The surface that this binder covered was a patch of loops on a pentapeptide repeat-containing protein from Cyanophyceae, where a tryptophan and a valine lay among arginines and other polar residues.

Target sequence: MDAEELLERYNAGERDFSGVDLSRANLSGANLSAANLSAAILWGTDLRDANLSGADLNRADLRVSRMEGVNLQDTNLKGANWHGAEMYGAFFCNTVMPDGDIVAEPNWLE

The starting design, a 70-residue minibinder: QKSPSKKEYLAFKKELEEHLEKAQKELKELEASGDSSSKAKKEIEFLKGYIAYIEKVLEKIKYDYEQAQQ

Backbone model:
Amino acid sequence: MDAEELLERYNAGERDFSGVDLSRANLSGANLSAANLSAAILWGTDLRDANLSGADLNRADLRVSRMEGVNLQDTNLKGANWHGAEMYGAFFCNTVMPDGDIVAEPNWLE
Amino acid sequence: QKSPSKKEYLAFKKELEEHLEKAQKELKELEASGDSSSKAKKEIEFLKGYIAYIEKVLEKIKYDYEQAQQ
């Protein structure tokens, strides 16, 4: 699935994108709040400044993704893999981290 | 946390290099095709940025691994 198709479906009200292959997609600045992206393949995906607040990213493959400035408030990342991801300025609040730890308070990664 | 083992570093490096080689081949084939459509031009620009980004990640993981060895 490419970014254009994803955003068309999202804007039409669809929220379940579990397991989709979005590798190398350009989703910079996209609004994907509350989306189910569990087990999604996001390898090398551009997510800079995207809004992923409330999203489910459980076990997602985020390796090599660009996540500078991404909003991860209320996001579940348990089991996700973000090796090689760029995350400067990513925002965490009430976020379940890949190891299962919770960042409960507002935190910008610097 | 502990630095990655040599085995872990080399495995991830190899995976990145495979993605890099694939993208470089895609770019070379697309440039050689002579396709001058706006879709092809956008794909060429995307591939160039993607390749540059993977190269940056390769340098970063190399730097991080070497620093952890000191």
């Amino acid at each position: 699935m490419d970014a254009e198709e994803l955003l068309e479906r999202y804007n039409a009200g669809e929220r379940d994108f579990s397991g989709v292959d979005l590798s190398r997609a350009n989703l910079s600045g996209a609004n994907l709040s509350a989306a189910n992206l569990s087990a999604a393949i996001l390898w090398g995906t551009d997510l800079r400044d995207a809004n992923l607040s409330g999203a489910d990213l459980n076990r997602a493959d985020l390796r090599v993704s660009r996540m500078e400035g991404v909003n991860l408030q209320d996001t579940n990342l348990k089991g996700a893999n973000w090796h090689g991801a760029e995350m400067y300025g990513a925002f965490f609040c009430n976020t379940v981290m890949p190891d299962g730890d919770i960042v409960a308070e507002p935190n910008w990664l610097e | 946390q502990k630095s990655p083992s040599k085995k872990e570093y080399l495995a991830f490096k190899k995976e990145l290099e495979e993605h890099l080689e694939k993208a470089q081949k895609e770019l070379k084939e697309l440039e050689a095709s002579g396709d001058s459509s706006s879709k092809a031009k956008k794909e060429i620009e995307f591939l160039k940025g993607y390749i540059a980004y993977i190269e940056k990640v390769l340098e970063k993981i190399k730097y991080d691994y070497e620093q952890a060895q000191q």

From helix 1 of the binder, F12, L16 and H19 covered the area around target W43 and V64, while E15 and E26 formed salt bridges with target R63 and R24, respectively. From helix 2, E43, F46 and Y50 met target R24, Y50 and I54 touched target W43, and Y53 lay against target V64, R66 and E86.

All structures and mutation effects here came from computational prediction, not measurement. Each round mutated the baseline, meaning the best design so far, and only improvements were carried forward.

## Round 1: L20K+E26D

The L20K+E26D variant's predicted affinity for the target increased greatly. Both positions sat on helix 1. Neither leucine nor lysine at 20 made a lasting target contact, and the shorter aspartate at 26 kept the salt bridge to target R24. On helix 2, F46 gained contact with target N26, Y53 packed against target S65, and Y50 traded target W43 for G44. The interface may have settled differently, but neither mutation could be credited alone. This became the baseline.

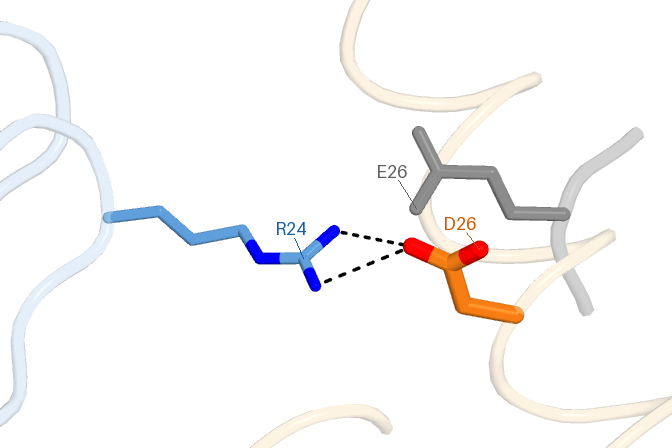
E26D beside target R24, with the old side chain in gray, the new one in orange and the target in blue. Dashes in these pictures mark polar contacts in a single prediction; only those that persist from model to model count as bonds in the text.

## Round 2: Y50E

The thing to know about Y50E is that it sharply weakened the predicted interaction. The tyrosine, on helix 2, had rested against target R24 and G44. Glutamate added a salt bridge to R24 but lost G44, suggesting that a complementary charge could not make up for the tyrosine's fit.

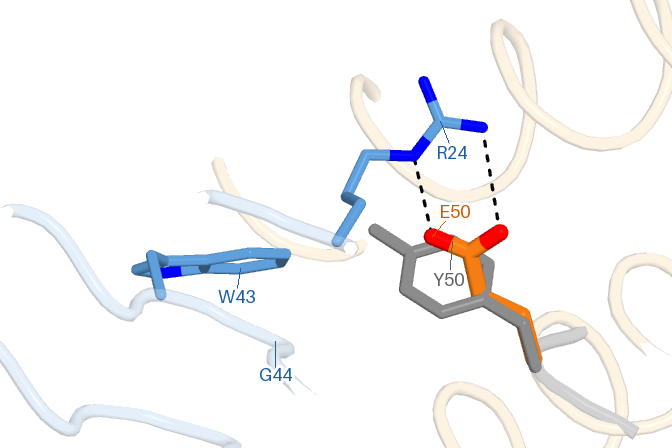
Y50E with target R24, W43 and G44.

## Round 3: V57S

V57S made predicted binding weaker. On helix 2, valine had only grazed target V64 and G84, and serine grazed V64 alone. Nearby, binder Y53 gained a backbone hydrogen bond to target V64 but stopped packing against S65, and binder K56 lost its salt bridge to target E86. The valine may have helped position its neighbors.

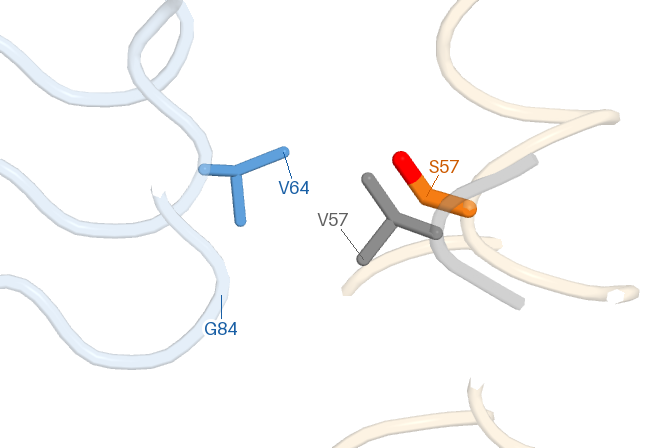
V57S near target V64 and G84.

## Round 4: F46K+Y50F

Judged against the baseline, F46K+Y50F conferred greatly diminished binding in the prediction. F46, on helix 2, had lain against target R24 and N26, whereas lysine found no stable partner and was possibly repelled by the arginine. F50 kept target R24 and exchanged G44 for W43, and the salt bridges from binder D26 and K56 disappeared. This round could not separate the two mutations.

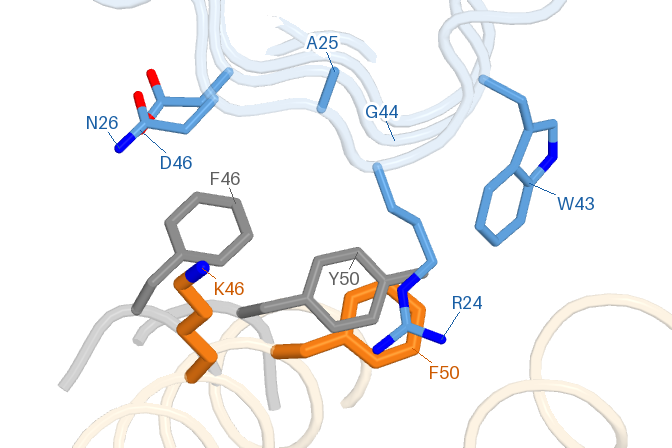
F46K+Y50F among target R24, N26, W43 and G44.

## Round 5: V57L

With V57L, computed affinity decreased. Leucine packed against target V64 and G84, which valine had only brushed, but binder Y53 lost its hold on target S65 and the hydrogen bonds around target W43 changed partners. With serine and leucine both falling short, valine's intermediate size may have suited the surrounding residues.

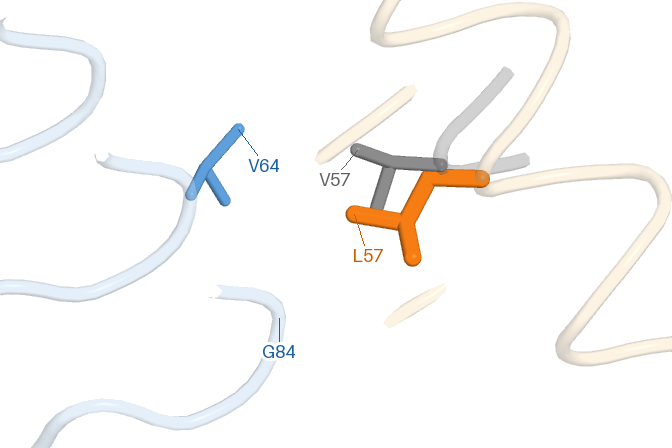
V57L beside target V64 and G84.

## Round 6: F12D+E15M

The main point about F12D+E15M is that it severely weakened the modelled interaction. On helix 1, F12 had covered target V64 and H83, while E15 had hydrogen-bonded to target W43 and paired with R63. The variant could not be placed reliably, so its contacts were unknown. Putting a charge against a nonpolar spot and removing a salt bridge were both plausible costs.

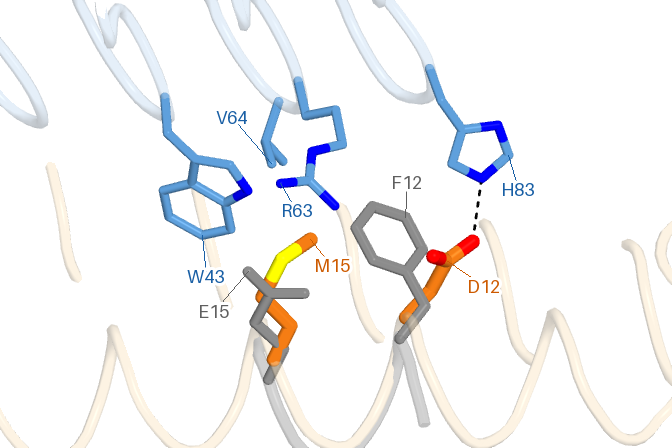
F12D+E15M with target W43, R63, V64 and H83.

## Round 7: L16G+Y53L

L16G+Y53L made expected binding much weaker. L16, on helix 1, had nestled against target W43 and V64, and Y53, on helix 2, had combined broad packing with hydrogen bonds to the target backbone. No trustworthy arrangement of the complex emerged. Glycine removes a side chain and tends to loosen helices, and leucine lacks a flat ring, so either could have contributed.

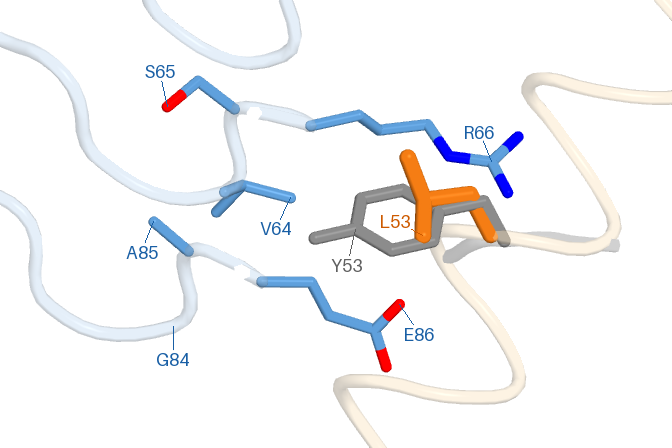
Y53L, overlaid on the earlier design's pose, with target V64, S65, R66 and E86.

## Round 8: Y53F

Compared with the baseline, Y53F conferred improved predicted binding. The ring stayed against target V64, R66 and E86, while the packing with S65 and the hydrogen bonds to the backbone of S65, G84 and E86 were lost. A buried hydroxyl must give up its bonds to water, and here its new partners may not have repaid that cost. Y53F joined L20K+E26D in the baseline.

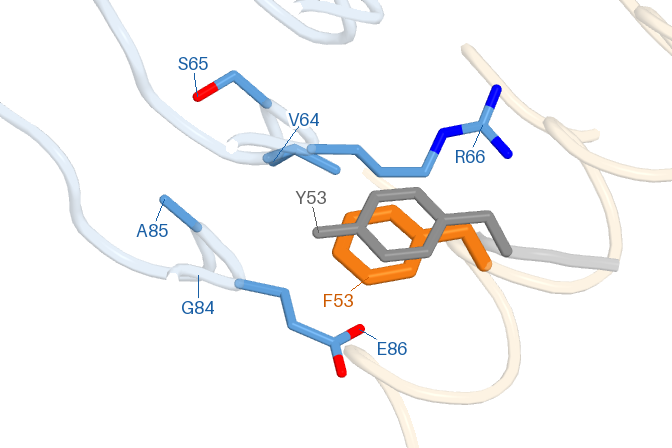
Y53F among target V64, S65, R66, G84 and E86.

## Round 9: E43F

The E43F variant's predicted affinity fell steeply. Glutamate and phenylalanine at this helix 2 position both made only glancing contact with target R24. Farther off, target W43 lost its hydrogen bond with binder E15 and its packing with I54, while gaining other contacts. The direct contacts did not explain so large a loss.

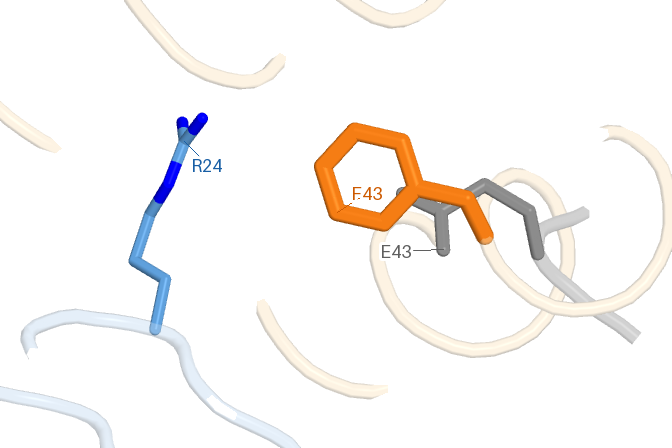
E43F near target R24.

## Round 10: E15D+K56M

What matters about E15D+K56M is that it greatly weakened the computed interaction. Aspartate kept the charge of E15 but scarcely reached target W43 and R63. On helix 2, methionine gave up the salt bridge from K56 to target E86, and the binder shifted on the target. Either lost pairing could have loosened it.

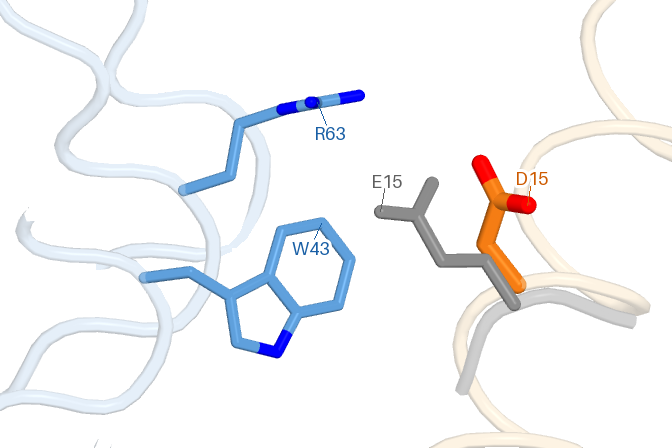
E15D with target W43 and R63.

## Round 11: F53Q

F53Q made predicted binding far weaker. Glutamine hydrogen-bonded to the backbone of target V64 and S65 and still touched V64 and E86, but it lost R66. Binder F12 and L16 also came away from target V64. As in round 8, nonpolar packing seemed more valuable here than hydrogen bonds.

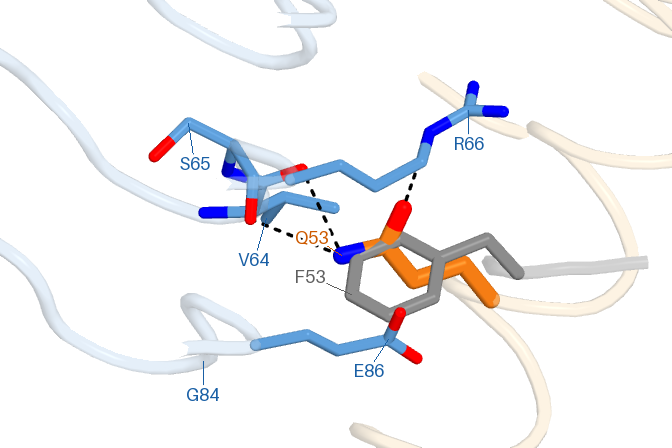
F53Q among target V64, S65, R66 and E86.

## Round 12: Y50F

Relative to the baseline, Y50F alone conferred much poorer modelled binding. Both rings lay against target R24, W43 and G44, and binder F46 even gained target A25, so the contacts left the loss unexplained. Removing a hydroxyl had helped at binder position 53, yet the same change was costly here.

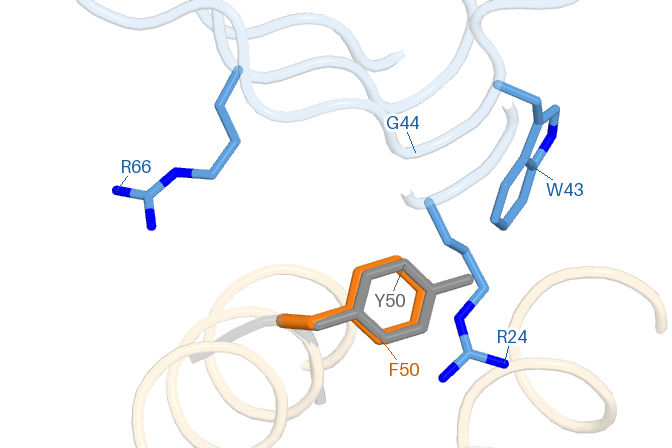
Y50F with target R24, W43, G44 and R66.

## Round 13: F53L

The F53L variant's expected affinity decreased. Leucine reached target V64, R66 and E86 just as phenylalanine had, but among other rearrangements binder L16 lost target V64 and binder I54 lost target W43. The penalty was milder than for glutamine, suggesting that a nonpolar side chain did part of the job and a flat ring did it better.

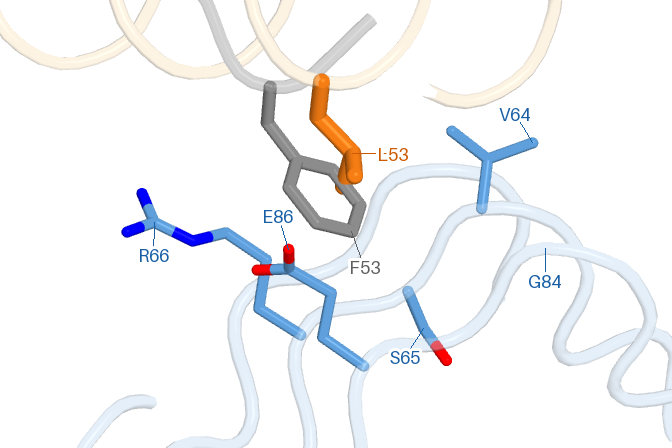
F53L against target V64, R66 and E86.

## Round 14: F12L

The thing to note about F12L is that it drastically weakened the predicted interaction. Phenylalanine had sat against target V64 and H83, and with leucine the binder had no dependable placement. Since leucine is also hydrophobic, the ring's size or shape probably mattered.

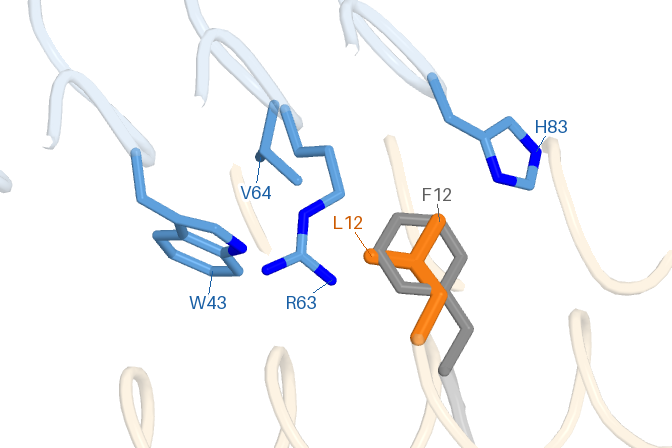
F12L with target W43, R63, V64 and H83.

## Round 15: L16Y+F53L

L16Y+F53L made computed binding much weaker. Y16 kept leucine's contacts with target W43 and V64 and added packing and a hydrogen bond with H83. However, L53 lost target R66, and binder F12 lost target V64. The drop exceeded that of F53L alone, so the bulky tyrosine probably added to it, perhaps by crowding F12.

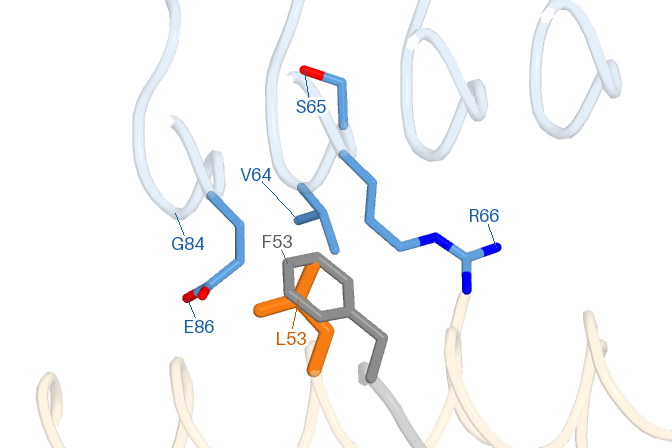
The F53L mutation of this pair, with target V64, R66 and E86.

## Round 16: F46R+Y50R

Set against the baseline, F46R+Y50R conferred greatly reduced predicted binding. F46 had covered target R24, N26 and D46, and Y50 had covered target R24, W43 and G44. The variant's position was too uncertain to read contacts from. Replacing both rings with positive charges beside a target arginine may have traded packing for repulsion.

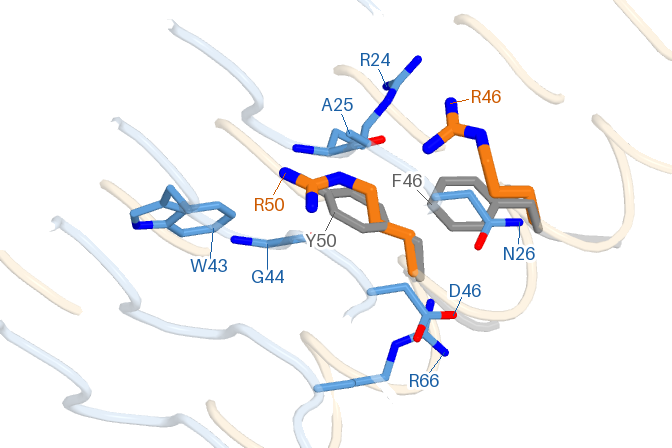
F46R+Y50R, overlaid on the earlier design's pose, with target R24, N26, W43 and D46.

## Round 17: D26G+Y50F

Modelled affinity dropped sharply for the D26G+Y50F variant. Glycine erased the salt bridge from D26 to target R24. F50 kept the tyrosine's packing partners, though binder I54 lost target W43. Because Y50F had been very costly alone, the salt bridge's own worth could not be judged.

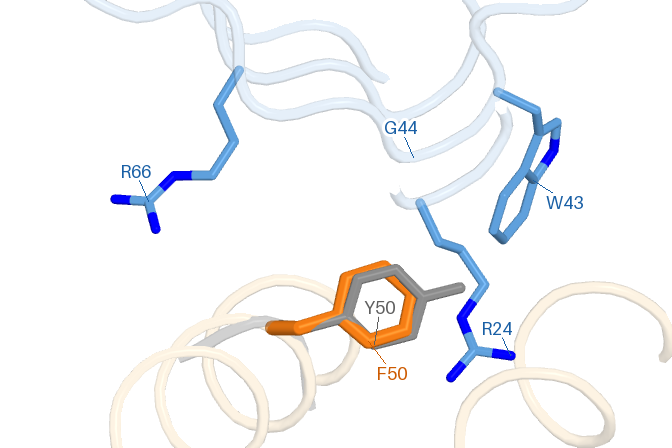
The Y50F mutation of this pair, with target R24, W43, G44 and R66.

## Round 18: E15Q

The key fact about E15Q is that it greatly weakened the predicted interaction. Glutamate had formed a salt bridge with target R63 and both packed against and hydrogen-bonded to W43, whereas glutamine only skimmed them. The two side chains are nearly the same size, which pointed to the negative charge as the important feature.

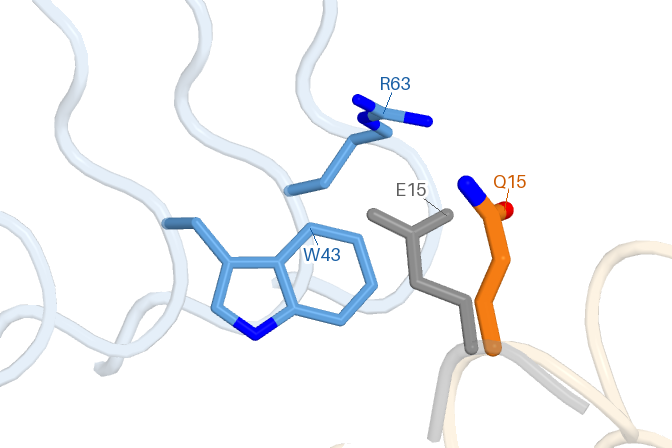
E15Q beside target W43 and R63.

## Round 19: E43I+Y50Q

E43I+Y50Q made expected binding weaker. Isoleucine lost glutamate's faint contact with target R24. Q50 stayed against that arginine and hydrogen-bonded to its side chain and backbone, but gave up target W43 and G44. The loss was smaller than with Y50E or Y50F, hinting that a neutral hydrogen-bonding group had value at 50, although the accompanying mutation left this uncertain.

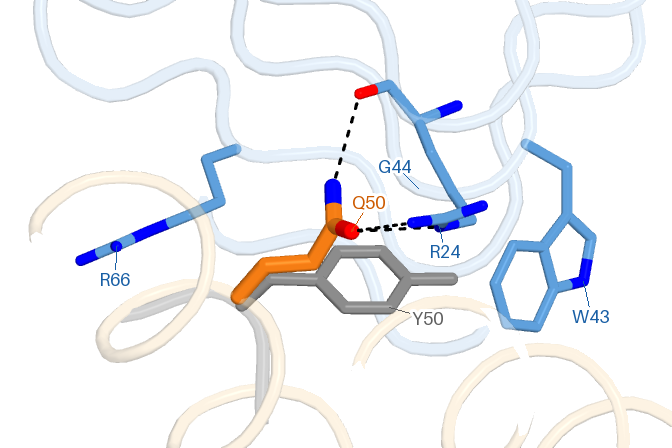
Y50Q with target R24, W43, G44 and R66.

## The final design and what the predictions favor

The best design was L20K+E26D+Y53F, from round 8. It had a confidently modelled interface and was predicted to bind far better than the starting design.

Final sequence: QKSPSKKEYLAFKKELEEHKEKAQKDLKELEASGDSSSKAKKEIEFLKGYIAFIEKVLEKIKYDYEQAQQ

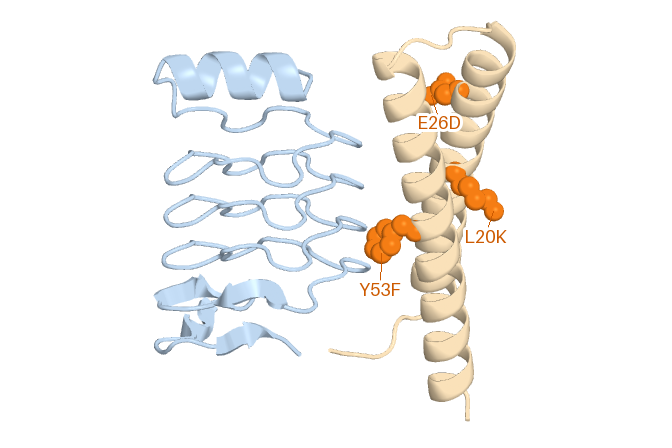
The whole final complex, with the target in pale blue, the binder in pale orange and the side chains changed by L20K+E26D+Y53F as orange spheres.

The predictions favor a binder that lays aromatic rings across these loops. Phenylalanine is preferred at binder position 12, against target V64 and H83, and at 53, against target V64, R66 and E86. Position 50 calls for tyrosine, hydroxyl included, over target R24, W43 and G44, and valine suits the edge at 57. Binder L16 and F46 also appear worth keeping, though they were changed only alongside other mutations. Binder H19 and I54 pack against target W43 but were never varied.

Around this core, the predictions favor complementary charges. The clearest case is glutamate at binder position 15, facing target R63 and W43. Binder D26, which arrived together with K20, pairs with target R24, and binder K56 pairs with target E86, but neither was tested alone. Binder E43 is best retained despite its slight contact.

The changes to avoid, by these predictions, are replacing the rings with aliphatic, polar or charged side chains, neutralizing E15, adding bulk at 57 and probably at 16, and bringing more positive charge toward target R24. An added hydrogen bond or salt bridge is a poor reason to give up existing packing on this surface.